Antibody Fv variants against an HTH LytTR-type domain

A strand glutamate, met by the arginines of an antibody heavy chain, was the most distinctive residue of this site. The target was an HTH LytTR-type domain-containing protein from Cytophagales, possibly a single domain of it. All structures and binding effects described here were computed, and none was measured in an experiment.

Target sequence: MIKINYPQSNEILFLRGDINYTEFHLVDGKKVVSSFTLLRHQEKLGGFIRVSKNHLVNPEYVEEMELFGVYASLKMANGNLLKISRRRINYVKNSISIIK

Starting Fv: VH: EVQLVESGAEVKKPGSSVKVSCKASGGNFRTMRFSWVRQAPGQGLEWMGRILVRPDFTDYAQKFQGRVTITADESTSTAYMELSSLRSEDTAVYYCARQKKVGLKAYLAYWGQGTTVTVSS VL: QSALTQPASVSGSLGQSVTISCTGTSSDGGGLDFVSWYQQHPGKAPNLMIYLTTRASGVSNRFSGSKSGNTASLTISGLQAEDEADYYCSSYLSGSRIVFGGGTKLTVL

Structure prediction before any mutation:
Amino acid sequence: MIKINYPQSNEILFLRGDINYTEFHLVDGKKVVSSFTLLRHQEKLGGFIRVSKNHLVNPEYVEEMELFGVYASLKMANGNLLKISRRRINYVKNSISIIK
Amino acid sequence: EVQLVESGAEVKKPGSSVKVSCKASGGNFRTMRFSWVRQAPGQGLEWMGRILVRPDFTDYAQKFQGRVTITADESTSTAYMELSSLRSEDTAVYYCARQKKVGLKAYLAYWGQGTTVTVSS
Amino acid sequence: QSALTQPASVSGSLGQSVTISCTGTSSDGGGLDFVSWYQQHPGKAPNLMIYLTTRASGVSNRFSGSKSGNTASLTISGLQAEDEADYYCSSYLSGSRIVFGGGTKLTVL
């Protein structure tokens, strides 16, 4: 079964992937675990932005993009800082700049 | 239609606190963002701070840090702004506004009618 | 610390066009990258007119916004008496903080 009971997209802050599972980090602080890969979920969650090997973020909950030399991070609405992989910095910057 | 209804006018003495309410309708309250903006008589608009209802995250303008507290109550779909240690310079109309974003850039899409707070000795 | 500068007042005749400027400096030294415009009639709450170049729902196409470098402009064509109001520009600072210009009083002659 490819699709199971997904949280509503407006309730998702970001997804964190590991080799064999993915965590949904929700706006209420709860986590939902899936046995599917982060890539599989990325294909289902249109508009979410892959910021690193391990993180897929909901742009509605990104508060700030911070640049420190060659590094960059996203500040999420819950205060978490998520590092952006160096090769994705420009892609992420362009993806979160403007709603169509 | 999104509507924001603010509490009634208040007259306060210096040194006291005021808590203004902002009841929201026309959307899913727990995904809403609110800003509070004040306007002293004959003056311009001044941003005070904001809240995202979920996750509960607040940010305040430096001028008001330490005196302002912004909260939200999901059970009543109401946002609140409390300003403490009032002075005569705090006499103003206090607006709540629904904050929206274009990418990372914020703007105030819908406004309450304003709450007049008068601080007099 | 970005500041937004607006003229204190502008005037225009019925049926003509008027432009209100909003000039700022970014704290990072870049140009003014996002501006929203608010109309406020006496005794009323502000009302969103434009964000970037997009008109808010229900706003007449007589209102348009533009930006070049550090200056944003609100242009009102076909001036009508009810356009007489205060107009504020606003920009975004880091962390989704908001700053307002000082406001411009538009007088329709």
């Amino acid at each position: 079964m490819i699709k199971i009971n997904y949280p509503q997209s407006n309730e998702i802050l970001f997804l964190r992937g590991d080799i064999n599972y993915t965590e949904f980090h929700l706006v209420d602080g709860k986590k939902v675990v899936s046995s599917f890969t982060l890539l599989r979920h990325q294909e289902k969650l249109g508009g979410f932005i892959r910021v690193s090997k391990n993180h897929l973020v909901n742009p509605e909950y990104v508060e700030e993009m911070e640049l420190f030399g060659v590094y960059a991070s996203l500040k999420m609405a819950n205060g978490n800082l998520l590092k952006i992989s160096r090769r994705r910095i420009n892609y992420v910057k362009n993806s979160i700049s403007i709603i169509k | 239609e999104v509507q924001l209804v603010e509490s009634g006018a208040e007259v306060k003495k210096p040194g006291s606190s005021v808590k203004v309410s902002c009841k929201a309708s026309g959307g899913n309250f727990r995904t809403m963002r609110f800003s509070w903006v004040r306007q002293a008589p004959g003056q311009g608009l001044e941003w005070m701070g904001r809240i995202l209802v979920r996750p509960d995250f607040t940010d305040y303008a430096q001028k008001f840090q330490g005196r302002v507290t912004i909260t939200a109550d999901e059970s009543t779909s109401t946002a609140y702004m409390e300003l403490s240690s009032l002075r005569s310079e705090d006499t103003a109309v206090y607006y709540c506004a629904r904050q929206k974003k274009v990418g990372l850039k914020a703007y105030l899409a819908y406004w309450g009618q304003g709450t007049t707070v008068t601080v007099s000795s | 610390q970005s500041a937004l500068t607006q003229p204190a007042s502008v005037s225009g005749s019925l049926g003509q066009s008027v432009t209100i400027s909003c000039t700022g400096t970014s704290s990072d030294g870049g140009g003014l990258d996002f501006v929203s415009w608010y109309q406020q009639h006496p005794g009323k709450a502000p009302n969103l007119m434009i964000y970037l170049t997009t008109r808010a729902s229900g706003v007449s196409n007589r209102f348009s916004g533009s930006k070049s470098g550090n200056t944003a402009s609100l242009t009102i064509s076909g001036l009508q008496a009810e356009d007489e109001a205060d107009y504020y520009c606003s920009s975004y600072l880091s962390g989704s903080r908001i700053v307002f210009g000082g406001g411009t009083k538009l007088t329709v002659l």

Numbering is sequential along each chain, and residues not marked heavy-chain or light-chain belong to the target. In the starting model that glutamate, Glu63, formed salt bridges with heavy-chain Arg33 and Arg50. CDR-H2 lay against Leu13, Val27, Ala77 and Asn78, CDR-H3 reached Val62, Glu64, Ile96 and Ile98, and CDR-L3 also met Glu64. Each candidate was made from the best design so far, called the reference, and compared with it.

Heavy-chain p.Gly103Leu/p.Leu104Tyr, in CDR-H3, ranked far worse than the starting reference. The glycine had grazed Ile96 and Ile98, while the original leucine had rested against Val62, Glu64 and Ile96. The candidate could not be placed reliably, so its contacts were unknown. Enlarging adjacent residues may have crowded this largely hydrophobic patch.

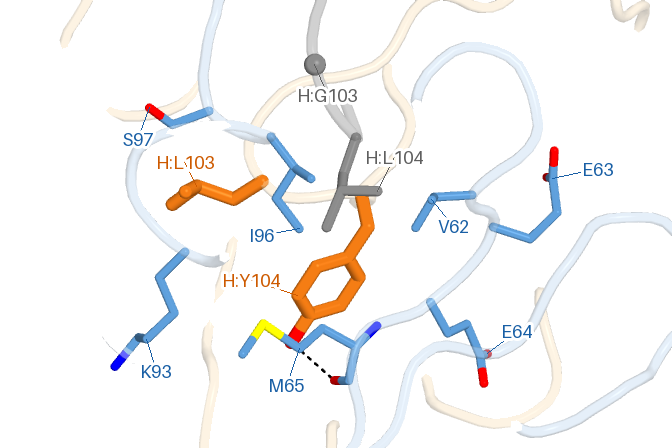
Heavy-chain p.Gly103Leu/p.Leu104Tyr near Val62, Glu64 and Ile96, with old side chains in gray, new ones in orange and target residues in blue. Here and below, any dashes link polar atoms that lie close in one sampled model; the text follows the consensus of the predictions, so the two can differ.

With heavy-chain p.Arg54Met/p.Leu104Lys, predicted affinity fell sharply. The CDR-H2 arginine had leaned on Val27, and the CDR-H3 leucine had covered Val62 and Ile96. No dependable pose emerged. Burying a charged lysine among those nonpolar side chains would probably be costly, although the methionine could also have contributed.

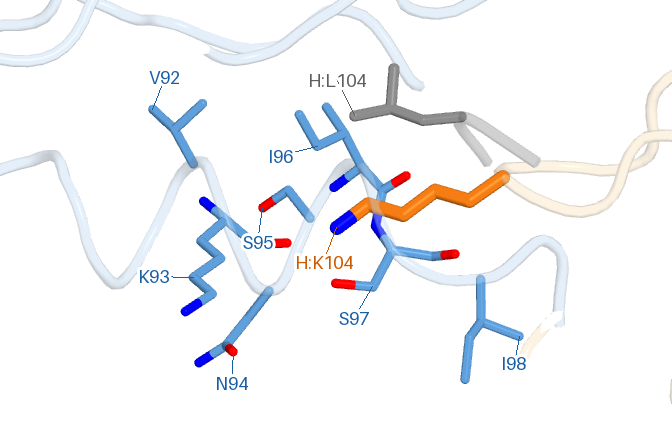
Heavy-chain p.Leu104Lys, laid onto the reference pose, near Lys93, Ile96 and Ile98.

Heavy-chain p.Lys101Glu with light-chain p.Gly95Asp was expected to reduce affinity greatly. The CDR-H3 lysine had hydrogen-bonded to the Val62 backbone, and the CDR-L3 glycine had used its own backbone to bond with Glu64. The new arrangement was uncertain, but both mutations added negative charge facing a glutamate-rich stretch, making repulsion a likely explanation.

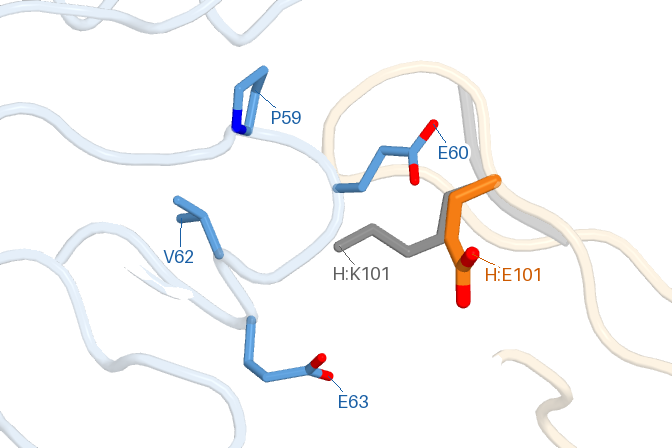
Heavy-chain p.Lys101Glu, overlaid on the reference pose, with Pro59, Glu60, Val62 and Glu63.

After heavy-chain p.Pro55Lys/p.Val102Tyr, the modelled interaction got much weaker. The CDR-H2 proline had nestled among Leu13, Val27, Ala77 and Asn78, and the CDR-H3 valine had sat against Ile98. Compact nonpolar residues plausibly suited these surfaces better than a long charged chain and a large ring, though there was no trustworthy pose to confirm it.

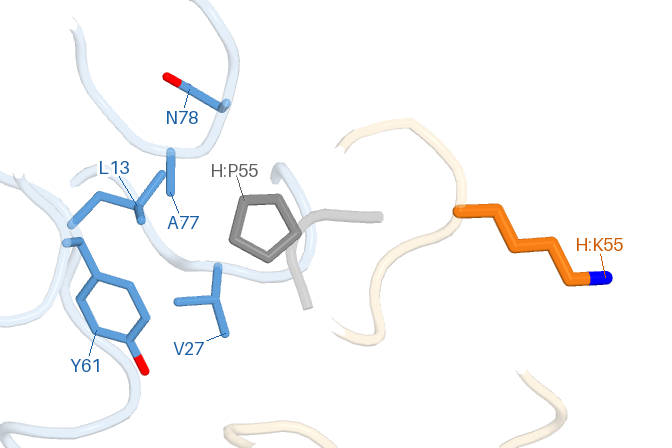
Heavy-chain p.Pro55Lys, placed on the reference pose, among Leu13, Val27, Tyr61, Ala77 and Asn78.

The CDR-H1 mutation heavy-chain p.Arg33Glu decreased predicted affinity steeply. Arginine had supplied a salt bridge to Glu63 and a hydrogen bond to the Glu60 backbone. The candidate had no reliable pose, but here the loss belonged to a single mutation. Glutamate probably gave up those interactions and repelled the former partner as well.

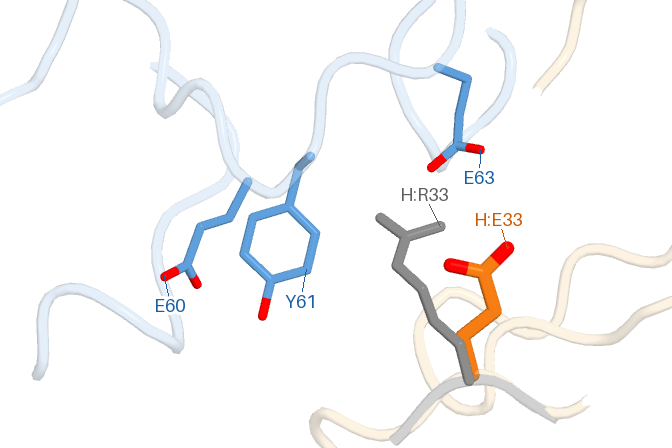
Heavy-chain p.Arg33Glu, laid onto the reference pose, beside Glu60, Tyr61 and Glu63.

The candidate carrying heavy-chain p.Val102Thr/p.Gly103Asn ranked worse. In the reference, the valine had packed against Ile98 and the glycine had skimmed Ile96 and Ile98. Where the replacements sat was unclear. Threonine is about the size of valine, but both mutations put polar groups into a part of CDR-H3 that faced isoleucines, which may have been a poor match.

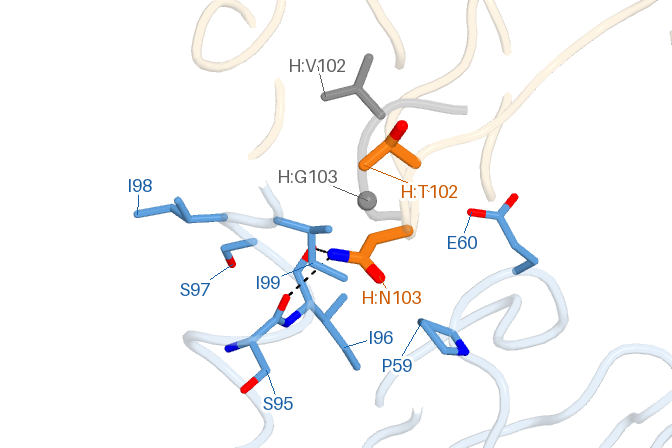
Heavy-chain p.Val102Thr/p.Gly103Asn with Pro59, Glu60, Ile96 and Ile98.

Heavy-chain p.Arg33Tyr/p.Val102Tyr brought a large fall in predicted affinity. It removed the arginine that had held Glu60 and Glu63, along with the valine next to Ile98, and left no credible pose. Tyrosine cannot form a salt bridge, so the result fitted a need for positive charge at heavy-chain position 33, although the effects of the two tyrosines could not be separated.

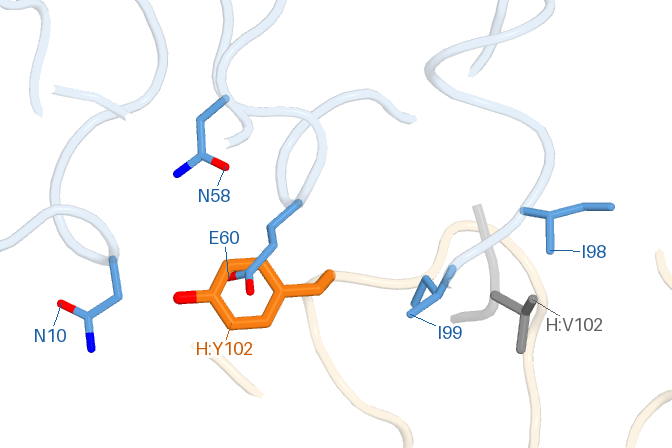
Heavy-chain p.Val102Tyr, overlaid on the reference pose, near Asn58, Glu60, Ile98 and Ile99.

With heavy-chain p.Phe57Thr/p.Lys105Gln, predicted affinity rose, and this candidate became the reference. In CDR-H2, phenylalanine had pressed against Ala77, whereas threonine only brushed it. In CDR-H3, lysine had lightly touched Ser97, and glutamine kept no lasting contact. Elsewhere, heavy-chain Lys101 gained packing against Glu60. The loops may have settled better without the bulky ring, but this comparison could not credit either mutation alone.

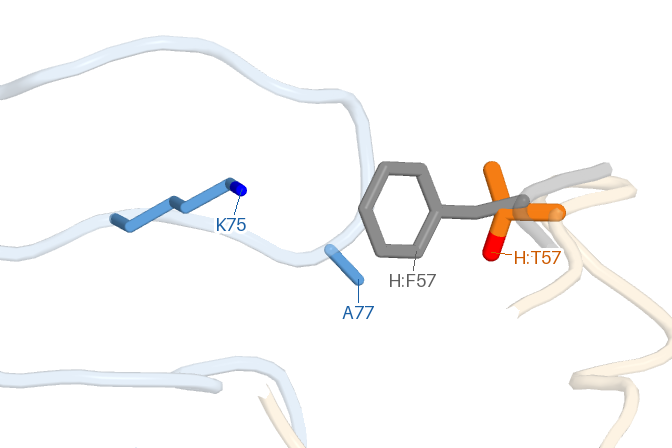
Heavy-chain p.Phe57Thr beside Lys75 and Ala77.

Combining heavy-chain p.Lys101His with light-chain p.Gly95Tyr made the modelled interaction far weaker. The lysine had lain along Glu60 and bonded to the Val62 backbone, while the glycine backbone had bonded to Glu64. The new contacts could not be established. Histidine is shorter than lysine and mostly neutral, so it may have lacked reach and charge, and tyrosine may have obstructed the approach of CDR-L3.

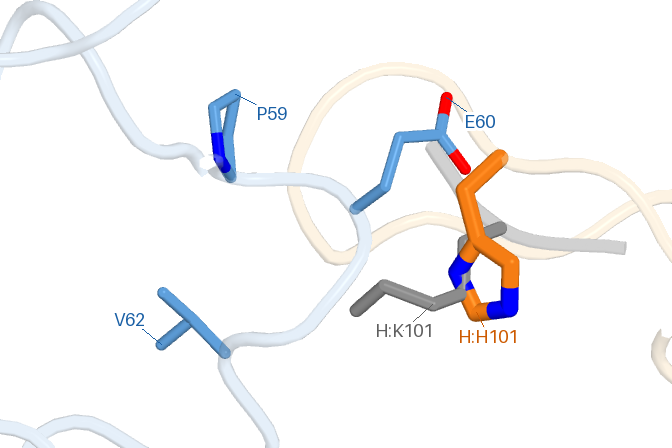
Heavy-chain p.Lys101His with Pro59, Glu60 and Val62.

Heavy-chain p.Gly103Ile together with light-chain p.Ser96Tyr ranked much worse. The glycine had just reached Ile96, and the CDR-L3 serine had hydrogen-bonded to Glu63. No pose was convincing. Both mutations replaced a small residue with a bulky one close to the target, which suggested crowding at one or both positions.

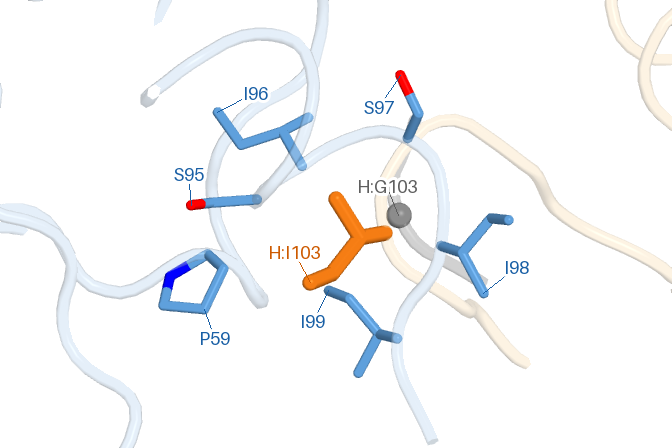
Heavy-chain p.Gly103Ile, placed on the reference pose, near Pro59, Ile96, Ser97 and Ile98.

Light-chain p.Tyr92Leu/p.Ser96Gly, in CDR-L3, was expected to enhance affinity, and both mutations were carried forward. The tyrosine had grazed Glu63, while leucine made no persistent contact. The serine's hydrogen bond to Glu63 gave way to a faint touch of glycine on Glu64, and light-chain Leu52 gained packing against Ile99. The local losses did not explain the gain, though smaller residues may have let the light chain sit more favorably.

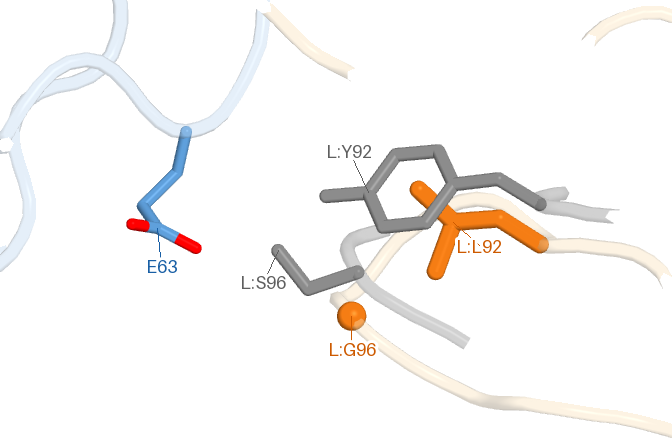
Light-chain p.Tyr92Leu/p.Ser96Gly next to Glu63.

Heavy-chain p.Asn28His left predicted affinity about the same, and the reference was kept. The CDR-H1 asparagine had made only marginal contact with Asn10, and histidine had no stable partner. A backbone-to-backbone hydrogen bond between heavy-chain Leu104 and Ile96 also disappeared, which suggested that neither interaction counted for much.

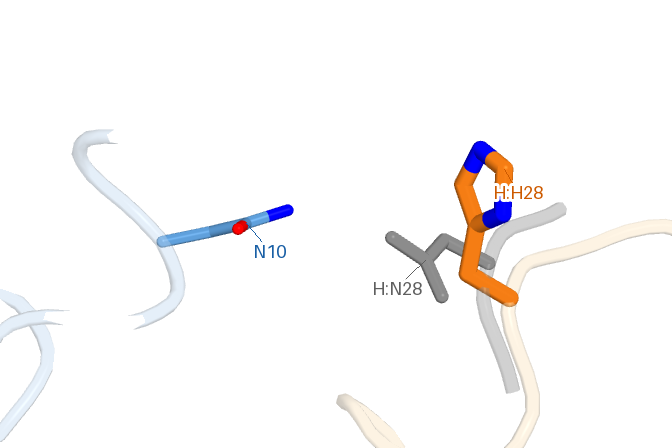
Heavy-chain p.Asn28His near Asn10.

For heavy-chain p.Arg30Ser/p.Gly103Asn, predicted affinity decreased greatly. The CDR-H1 arginine had brushed Glu11, and the glycine had lain lightly against Val62, Ile96 and Ile98. The candidate's placement was unreliable. The same asparagine had appeared in an earlier, milder loss, so removing a positive charge near Glu11 may have added to its cost, although the reference and the accompanying mutation both differed.

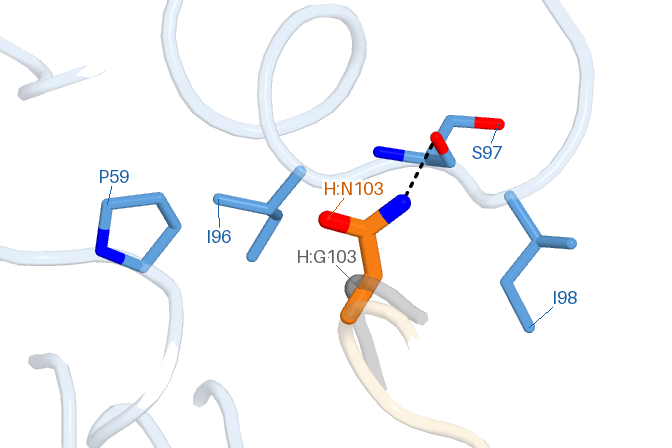
Heavy-chain p.Gly103Asn with Pro59, Ile96, Ser97 and Ile98.

The pairing of heavy-chain p.Arg50Glu and light-chain p.Gly95Tyr ranked far worse. The CDR-H2 arginine had formed a salt bridge with Glu63, and the glycine backbone had bonded to Glu64. Without a firm pose the cause could only be inferred: like charges facing each other at Glu63, an aromatic ring with too little room near Glu64, or both.

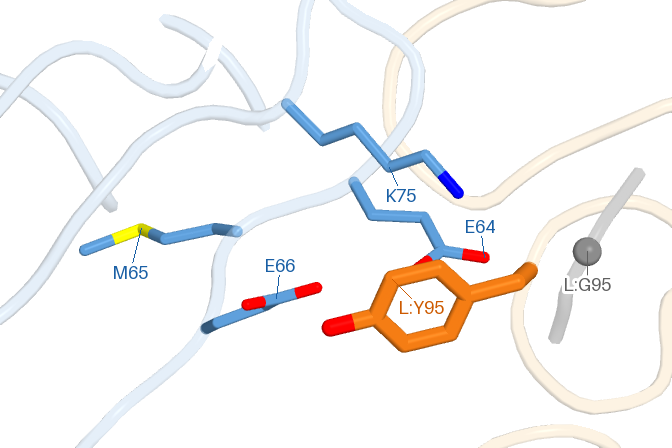
Light-chain p.Gly95Tyr, laid onto the reference pose, near Glu64, Met65, Glu66 and Lys75.

Heavy-chain p.Gln105Lys, a return to the starting residue, increased predicted affinity and gave a new reference. Glutamine had by then been grazing Ile99, whereas lysine held no consistent contact, and the backbone hydrogen bond between heavy-chain Leu104 and Ile96 was lost. The contacts did not account for the gain, though longer-range attraction to the acidic site might have. The result also hinted that heavy-chain Thr57 had driven the earlier paired improvement.

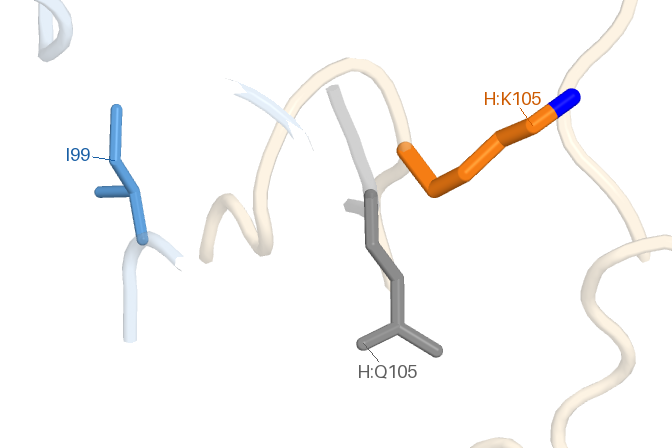
Heavy-chain p.Gln105Lys beside Ile99.

With heavy-chain p.Asp59Arg, in CDR-H2, the modelled interaction got weaker, and the mutation was not kept. Aspartate had made no regular contact with the target. Arginine formed a salt bridge with Glu64 but also came close to Lys75, and repulsion from that lysine may have outweighed the new pairing.

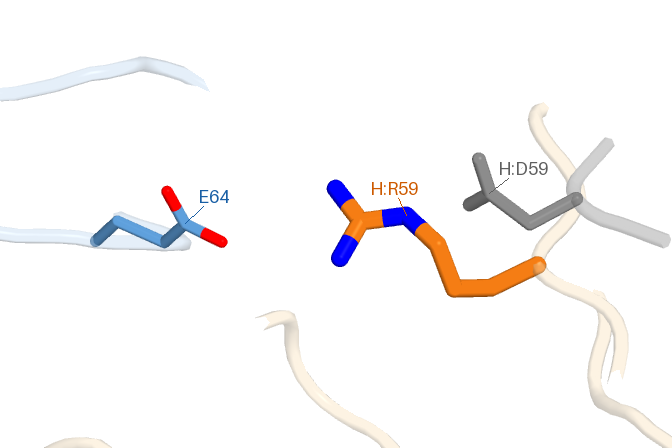
Heavy-chain p.Asp59Arg with Glu64.

The best design overall carried heavy-chain p.Phe57Thr and light-chain p.Tyr92Leu/p.Ser96Gly, with heavy-chain Lys105 restored. It ranked far better than the start, and its interface was predicted with confidence.

Final Fv: VH: EVQLVESGAEVKKPGSSVKVSCKASGGNFRTMRFSWVRQAPGQGLEWMGRILVRPDTTDYAQKFQGRVTITADESTSTAYMELSSLRSEDTAVYYCARQKKVGLKAYLAYWGQGTTVTVSS VL: QSALTQPASVSGSLGQSVTISCTGTSSDGGGLDFVSWYQQHPGKAPNLMIYLTTRASGVSNRFSGSKSGNTASLTISGLQAEDEADYYCSSLLSGGRIVFGGGTKLTVL

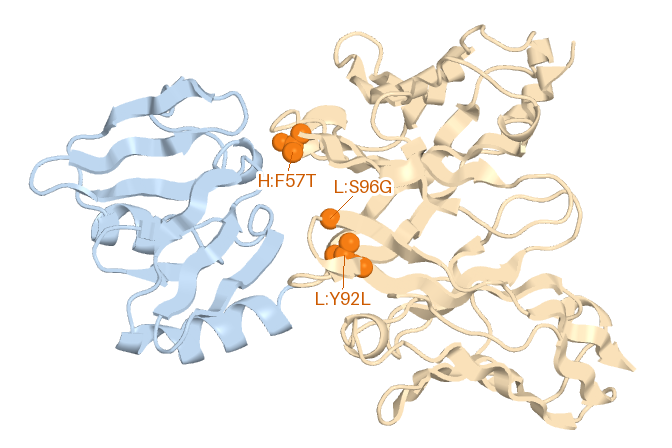
The whole final complex, with the target in pale blue, the binder in pale orange and the side chains that differ from the start as orange spheres.

The predictions favored positive side chains placed along the target's acidic stretch. In the final model, heavy-chain Arg33 and Arg50 formed salt bridges with Glu63, and the former also bonded to the Glu60 backbone. Heavy-chain Lys101 lay against Glu60 and bonded to the backbones of Pro59 and Val62. Of these positions, only heavy-chain 33 was tested alone, so support for the others came from contacts and paired mutations.

Around that core, the models favored modestly sized nonpolar residues: heavy-chain Pro55 against Leu13, Val27, Tyr61, Ala77 and Asn78, and heavy-chain Leu104 against Val62, Glu64 and Ile96. Heavy-chain Thr31, Leu52 and Arg54 added packing against Asn10, Ala77 and Val27, respectively, and the small, polar heavy-chain Thr57 hydrogen-bonded to the Ala77 backbone. Glycine appeared to suit heavy-chain position 103 and light-chain position 95, whose backbone bonded to Glu64, while light-chain Leu92 and Gly96 were favored as a pair.

The predictions disfavored candidates that put acidic residues opposite the target's glutamates, added bulk or polarity at heavy-chain positions 102 to 104, or gave light-chain position 95 a side chain. Extra positive charge was not favored everywhere: it raised predicted affinity at heavy-chain position 105, but candidates that placed it on the hydrophobic patches or next to Lys75 ranked worse.